# Shaping a minibinder for a DUF3168 domain-containing protein

Target, a DUF3168 domain-containing protein: MNTTDIFRYIKERLESDSAIQEIVESKIYPIAIMRNVKLPYIIQNAKLNSISDTKDGEYEREITSTIAVFGENQDVPMKVISEMERLFSGDVEEVDYLDVSEIKVNTWDFDEDDGVFGGIIELTIKIDV

Starting binder: NEEERRKEFKASFRMQFKLAKLLPSGDYTPEDIKKLFKEEKELKESIFLWRNKDGTISLLHLKRDKDGKVTVTLEPVPEENQ

Folding the sequences together gives this model.
Amino acid sequence: MNTTDIFRYIKERLESDSAIQEIVESKIYPIAIMRNVKLPYIIQNAKLNSISDTKDGEYEREITSTIAVFGENQDVPMKVISEMERLFSGDVEEVDYLDVSEIKVNTWDFDEDDGVFGGIIELTIKIDV
Amino acid sequence: NEEERRKEFKASFRMQFKLAKLLPSGDYTPEDIKKLFKEEKELKESIFLWRNKDGTISLLHLKRDKDGKVTVTLEPVPEENQ
């Protein structure tokens, strides 16, 4: 399984949504490239869940993806997380490089530290192999 | 098992907050990320996109085994996948 396809899929879904783009634009970042990055921006993270029973081959894989957004006030992460919940609770967008069968919005949360406001959403993504 | 998932989720959030405070500097290494991961003992695995200095992308893969040992690997990613 190519984990980068998950990151690409999520990035493309976020970039294609006008409500999210109005707030965050294209600031969906890898974690090691920026100096002077200005809020707001998004960071992606993933965890590979075990797929049970793959004796002759895997036919379904599950990934837990977390998407964090950071902003200068609470309104930014609250709005963006709300729109992500709407987006990922809707229909699965078909793409030619990844066979996504299901996306589930598990939970979300908000926090603040030292004047930076954050929101995070957790997704379970199922991939047909 | 719900309690364990909540703890892991909150640990992931704390780690990403620490990353958000680190990102503006632009001057950190895989070892810096490993340190943040080690501080969040509830985390068993984290995968991030990592942009190398030459502009290429790698997967930064952090794992904690059953003995608490943390390993970090970088796996190159083709440019067309970001």
């Amino acid at each position: 399984m190519n984990t980068t396809d998950i990151f690409r899929y999520i990035k493309e879904r976020l970039e294609s949504d006008s409500a999210i783009q109005e707030i965050v634009e294209s600031k969906i970042y890898p974690i090691a490239i920026m100096r002077n990055v200005k809020l707001p921006y998004i960071i992606q993270n993933a965890k590979l869940n075990s797929i049970s029973d793959t004796k002759d081959g895997e036919y379904e894989r599950e990934i837990t993806s977390t998407i964090a957004v950071f902003g200068e006030n609470q309104d930014v992460p609250m709005k963006v997380i709300s729109e992500m919940e709407r987006l990922f609770s809707g229909d699965v967008e078909e793409v030619d490089y990844l066979d996504v069968s299901e996306i589930k919005v598990n939970t979300w949360d908000f926090d603040e530290d030292d004047g930076v406001f954050g929101g995070i959403i957790e997704l379970t993504i199922k991939i047909d192999v | 098992n719900e309690e364990e998932r909540r703890k892991e989720f909150k640990a992931s959030f704390r780690m990403q907050f620490k990353l958000a405070k680190l990102l503006p500097s632009g001057d950190y290494t895989p070892e810096d990320i490993k340190k943040l991961f080690k501080e969040e003992k509830e985390l068993k695995e984290s995968i991030f996109l990592w942009r190398n200095k030459d502009g290429t992308i790698s997967l930064l893969h952090l794992k904690r085994d059953k003995d608490g040992k943390v390993t970090v690997t970088l796996e190159p990613v083709p440019e067309e996948n970001q």

All structures and outcomes here come from computed predictions, not from measurements.

## The first helix and the loops

Problem: Does the binder swap S12N give the target a stronger predicted partner than the starting design?

Solution: Yes, a stronger one is predicted. On the first helix, S12 only grazes target N45, T66 and I120. The longer asparagine hydrogen-bonds to N45 and T66, which probably explains the gain, although binder Q16 also shifts its hydrogen bond from target T66 to N45. This design becomes the baseline.

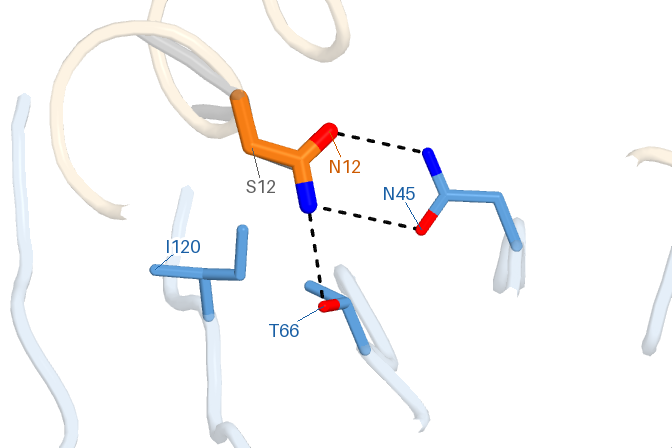
S12N beside target N45, T66 and I120, with the old side chain gray, the new one orange and target residues blue. Dashes in these pictures mark polar contacts in a single prediction; the text counts only contacts that most of the models share.

Problem: Is predicted binding worse or better with G26M?

Solution: Neither; it is about the same. The loop glycine skims target I33, M34 and R35, while methionine rests against R35. That contact seems to add little, and glycine stays.

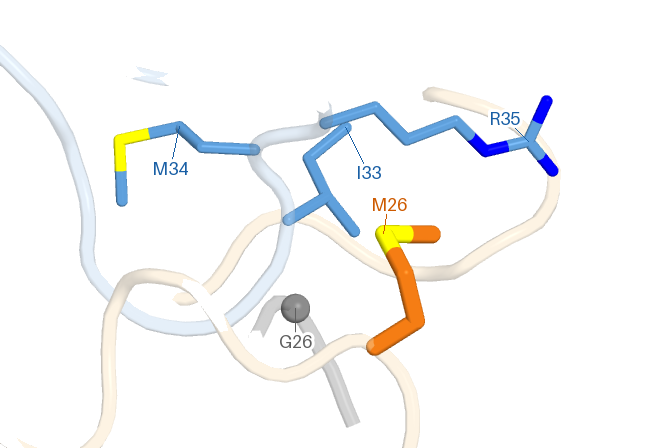
G26M near target I33, M34 and R35.

Problem: True or false: N81E boosts predicted affinity.

Solution: False; it stays level. Both side chains only brush target N2 and T4 from the binder's tail, and the added charge finds no partner. The swap is dropped.

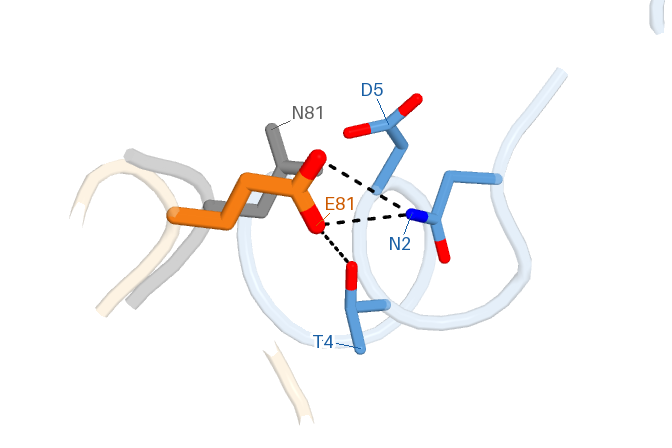
N81E near target N2, T4 and D5.

Problem: Could F17V boost modelled binding?

Solution: No, it likely reduces it. On the first helix, F17 spreads across target F70, D111, E112, D113, V116 and G118. Valine hardly reaches F70 and D113, apparently leaving this patch uncovered. F17 stays.

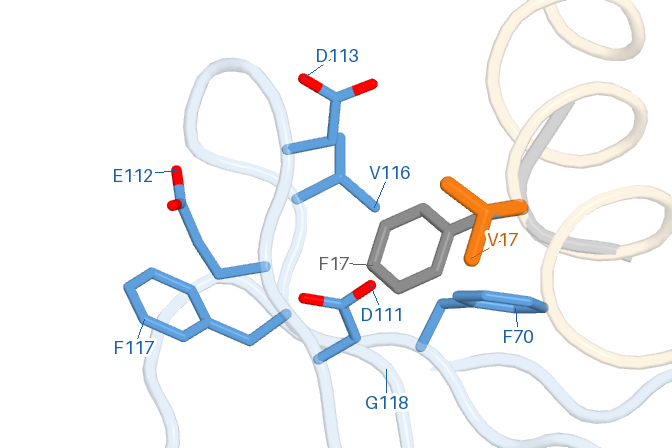
F17V facing target F70, D111, D113 and V116.

## The strands and their surroundings

Problem: Does L23W/F48K/V77E make a stronger predicted partner than the baseline?

Solution: No, a weaker one, so it is set aside. At helix position 23, tryptophan trades target I31, I33 and I43 for Y29, V37 and Y41. On the first strand, K48 keeps its packing on target I31 and N45 and adds a hydrogen bond to N45, while loop residue E77 still meets target T4. Leaving the isoleucines may be costly, but no swap is tested alone.

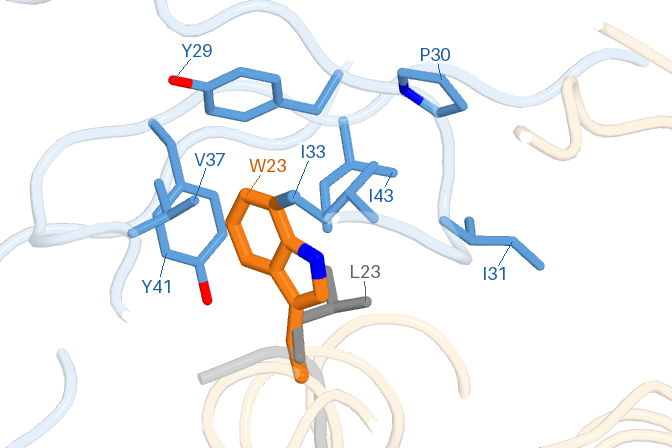
L23W among target Y29, I31, I33, V37, Y41 and I43.

Problem: Is computed binding worse or better with F17I/L49S/L59F?

Solution: Worse, and the baseline stands. Isoleucine retains only target D111 and D113 from F17's patch. On the strands, S49 preserves leucine's contacts, and F59 adds target F7 to T3 and T4. Given F17V, the missing ring at 17 is a plausible cause, though the other swaps may contribute.

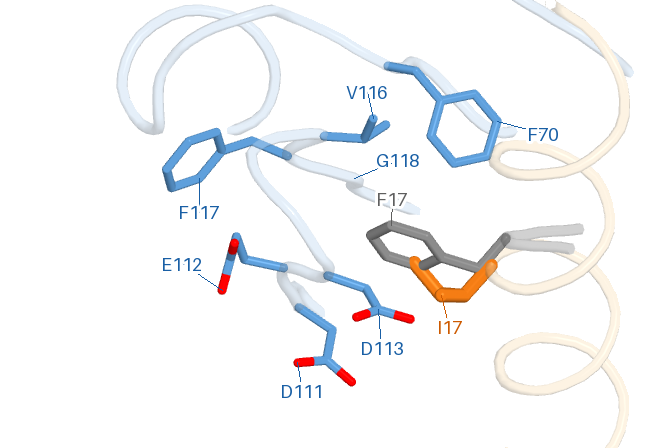
F17I facing target F70, D111, D113 and V116.

Problem: True or false: G26W raises expected affinity.

Solution: False; it holds about level. Even tryptophan only skims target R35, so bulk in this loop appears to offer little. Glycine remains.

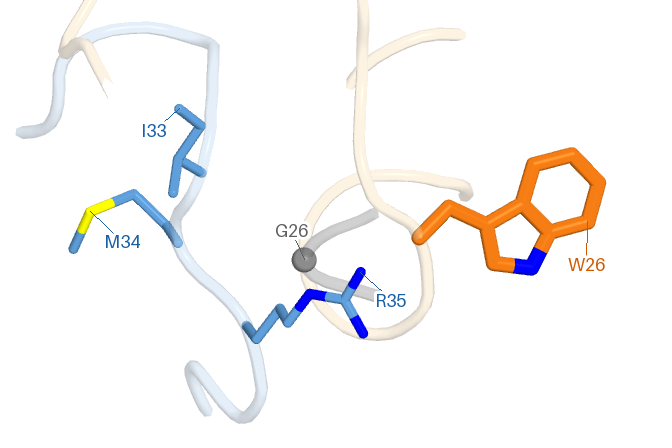
G26W near target I33, M34 and R35.

Problem: Could E8W/L19V/I47W strengthen predicted binding?

Solution: No, it likely stays level, and none is kept. On the first helix, W8 gives up a salt bridge to target K47 but lies against K47, T64 and T66, while V19 touches target I43 as well as I31. On the strand, W47 shifts some packing from target L48 to A46 and keeps the backbone hydrogen bond to A46. Gains and losses may cancel.

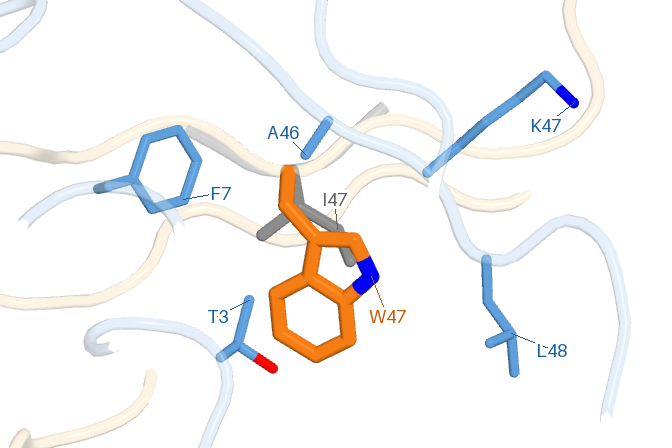
I47W beside target T3, F7, A46 and L48.

## The helices and the target's sheet

Problem: Does F9R/F17R/A20I give the target a stronger modelled partner?

Solution: No, a far weaker one, and it is discarded. Along the first helix, R9 loses target T107, W108, D109 and I120, keeping only E122. R17 forms a salt bridge with target D109 but packs only against D111. I20 meets target F70 and G118 but lacks alanine's backbone hydrogen bond to Y41. Together, the swaps probably sacrifice more packing than a salt bridge can repay.

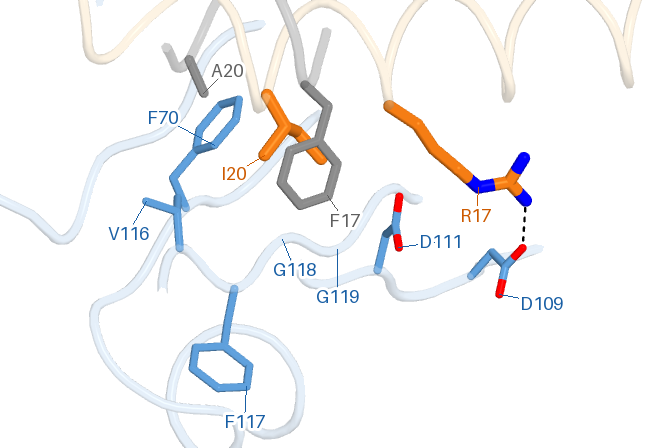
F17R/A20I facing target F70, D109, D111 and G118.

Problem: Is predicted binding worse or better with N12F?

Solution: Worse, so N12 stays. Phenylalanine covers target N45, T66 and I120 but cannot make asparagine's hydrogen bonds, and binder Q16 also loses its bond to N45. With serine and phenylalanine both behind asparagine, this site seems to favor a polar group with enough reach.

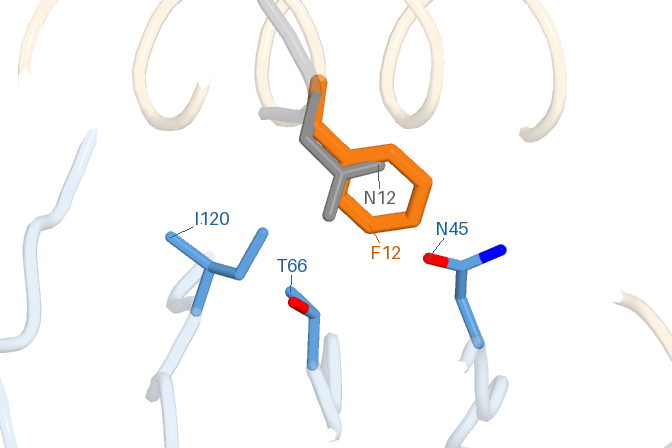
N12F beside target N45, T66 and I120.

Problem: True or false: R5K/L19G/L59M boosts computed affinity.

Solution: False; it stays level, and the baseline is unchanged. Neither residue at helix position 5 holds a steady contact, G19 loses leucine's contact with target I31, and strand residue M59 meets target T3 and T4 as leucine does. The side chain at 19 appears dispensable in this combination.

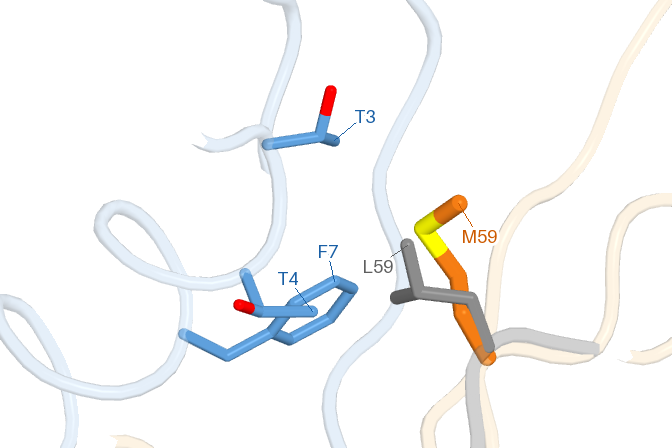
L59M beside target T3, T4 and F7.

Problem: Could Q16M tighten predicted binding?

Solution: Yes, it likely does, and it joins the baseline. On the first helix, Q16 hydrogen-bonds to target N45 and touches A68. Methionine gives up that bond but lies across target I43, Q44, N45, T66 and A68. A flexible, nonpolar chain seems to fit this stretch of sheet better than an amide.

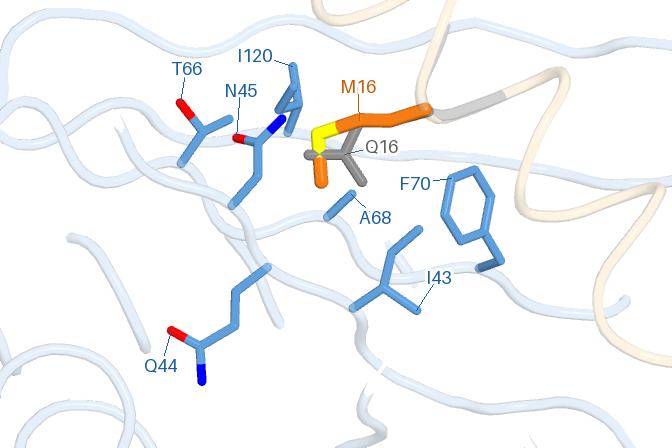
Q16M over target I43, Q44, N45, T66 and A68.

Problem: Does I33F in the binder make a stronger predicted partner than the new baseline?

Solution: No, an equivalent one. From the second helix, either side chain leans on target I31, and the ring finds nothing further. Isoleucine stays.

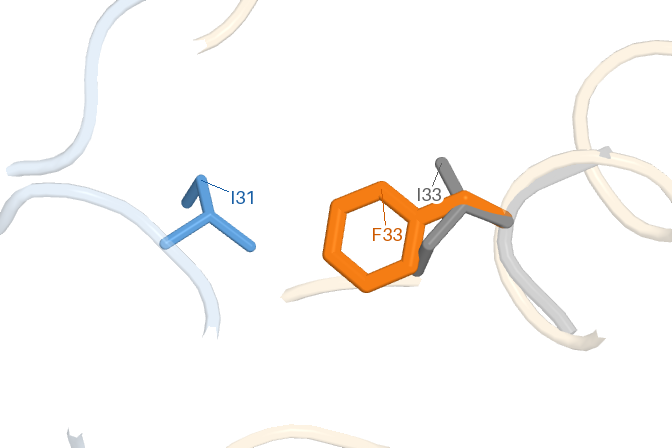
Binder swap I33F beside target I31.

Problem: Is modelled binding worse or better with M16F?

Solution: Neither, so M16 remains. Phenylalanine keeps methionine's contacts and adds target F70 and I120, while binder A20 loses its packing against target Y41. The site seems to accept either large nonpolar residue without rewarding the extra reach.

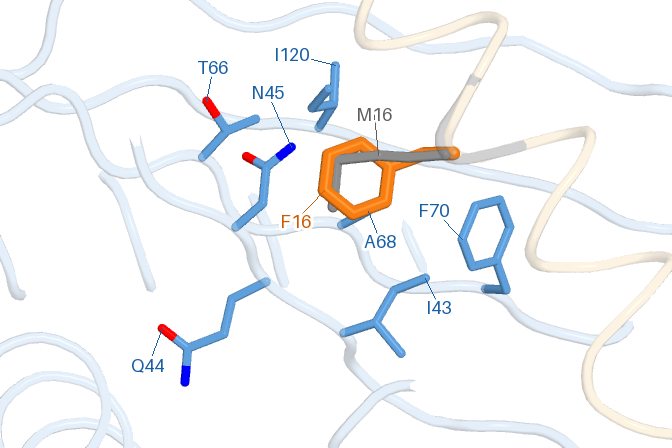
M16F over target I43, N45, T66, A68, F70 and I120.

Problem: True or false: F17V/A20W/R51Y raises predicted affinity.

Solution: False; it falls sharply, and the baseline holds. V17 again abandons most of its patch. W20 packs against target L39, Y41, F70 and V116, and strand residue Y51 adds target I33 to P30, yet these contacts do not compensate. F17V is unfavorable alone, but the other swaps' share of the loss is unknown.

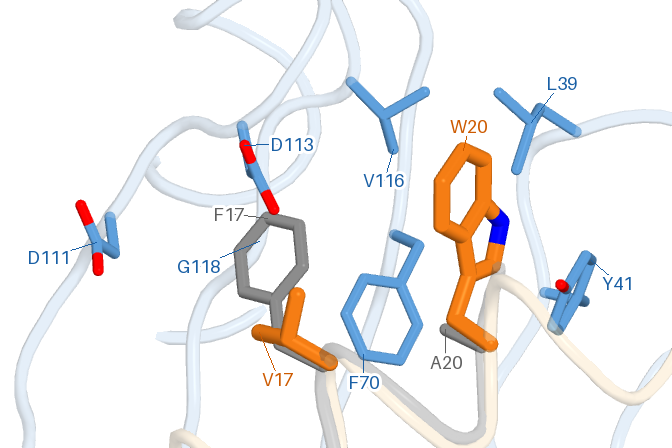
F17V/A20W facing target L39, Y41, F70, D113 and V116.

## Strand and helix contacts around target P30 and I31

Problem: Could R6E/L49N/I57L boost computed binding?

Solution: Yes, it likely does, and all three enter the baseline. On the first strand, N49 keeps leucine's packing on target F7 and P30 and its backbone bond to I31, and adds a hydrogen bond to T4. On the second, L57 reaches target P30, where isoleucine has no steady contact. Binder N81 also engages target N2 and D5, while helix position 6 stays off the interface. The new contacts plausibly help, but no single swap can take the credit.

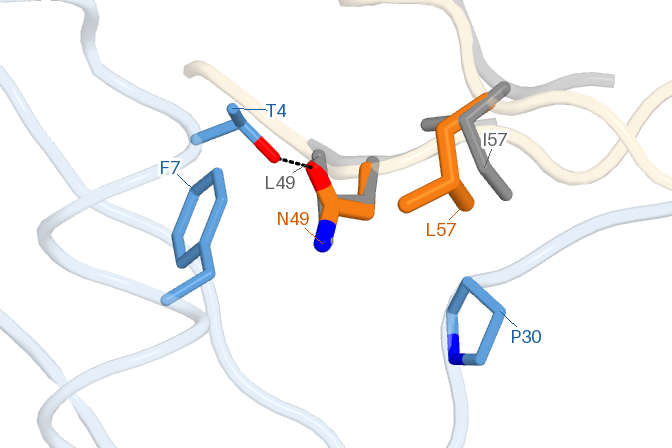
L49N/I57L beside target T4, F7 and P30.

Problem: Does E8D/L23S/E45V give the target a stronger predicted partner?

Solution: No, a far weaker one, and it is rejected. In the baseline, E8 forms a salt bridge with target K47, L23 nestles against target I31, Y41 and I43, and strand residue E45 hydrogen-bonds to the backbone of target L48. Shorter side chains might forfeit these interactions, but the variant cannot be placed reliably on the target, so its contacts are unknown.

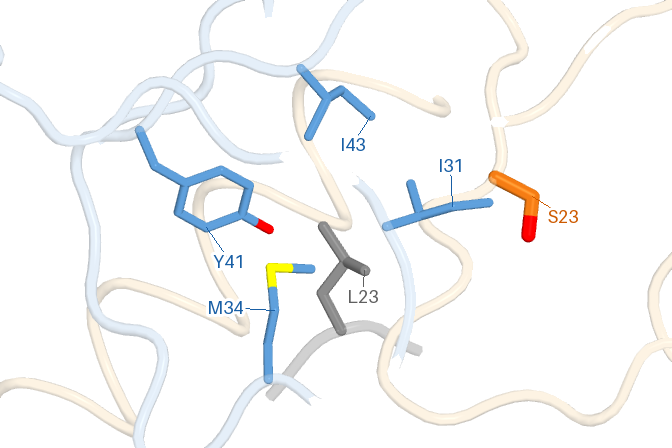
L23S laid onto the baseline's pose, near target I31, M34, Y41 and I43.

Problem: Is expected binding worse or better with F13M?

Solution: Neither; it barely changes, and F13 stays. On the first helix, methionine keeps target D109, F110, D111 and I120 but loses G118 and G119. It apparently covers enough of the patch to stand in for the ring.

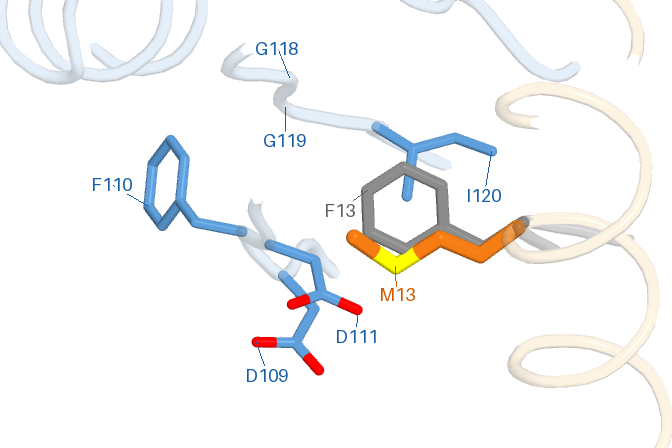
F13M over target D109, F110, D111, G118, G119 and I120.

## What this target wants from a binder

The best design carries R6E/N12 from the opening swap, together with Q16M/L49N/I57L, making R6E/S12N/Q16M/L49N/I57L in all. It is predicted to bind far better than the start, with a confidently modelled interface.

Final binder: NEEEREKEFKANFRMMFKLAKLLPSGDYTPEDIKKLFKEEKELKESIFNWRNKDGTLSLLHLKRDKDGKVTVTLEPVPEENQ

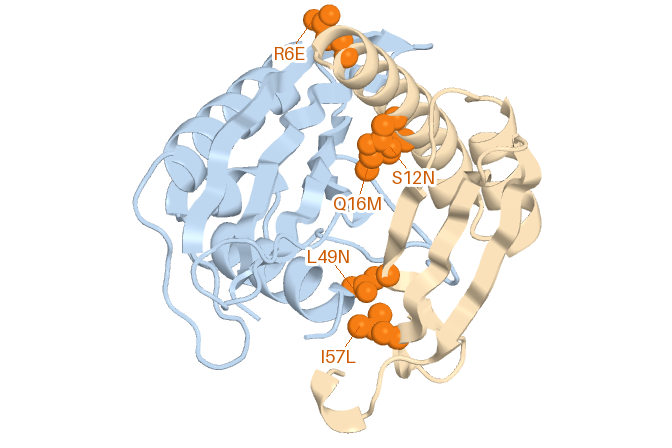
The final complex, with the target pale blue, the binder pale orange and side chains that differ from the start as orange spheres.

The predictions favor a first helix that lays large nonpolar side chains across the target's sheet: F9, phenylalanine or methionine at 13 and 16, and F17, whose ring has the most direct support. Beside them, binder position 12 favors asparagine, which hydrogen-bonds to target N45 and T66.

The favored binder also pairs its first-strand backbone with target A46 and I31, and combines a polar N49 near target T4 with a nonpolar L57 against target P30. It retains an acidic E8 and E45, a small A20 and an aliphatic L23, although the evidence for these comes only from combined swaps.

The predictions argue against shrinking F17 or giving it a charge, placing phenylalanine at 12, or shortening E8, L23 and E45 together. Extra bulk at binder positions 26 and 33 brings no predicted gain.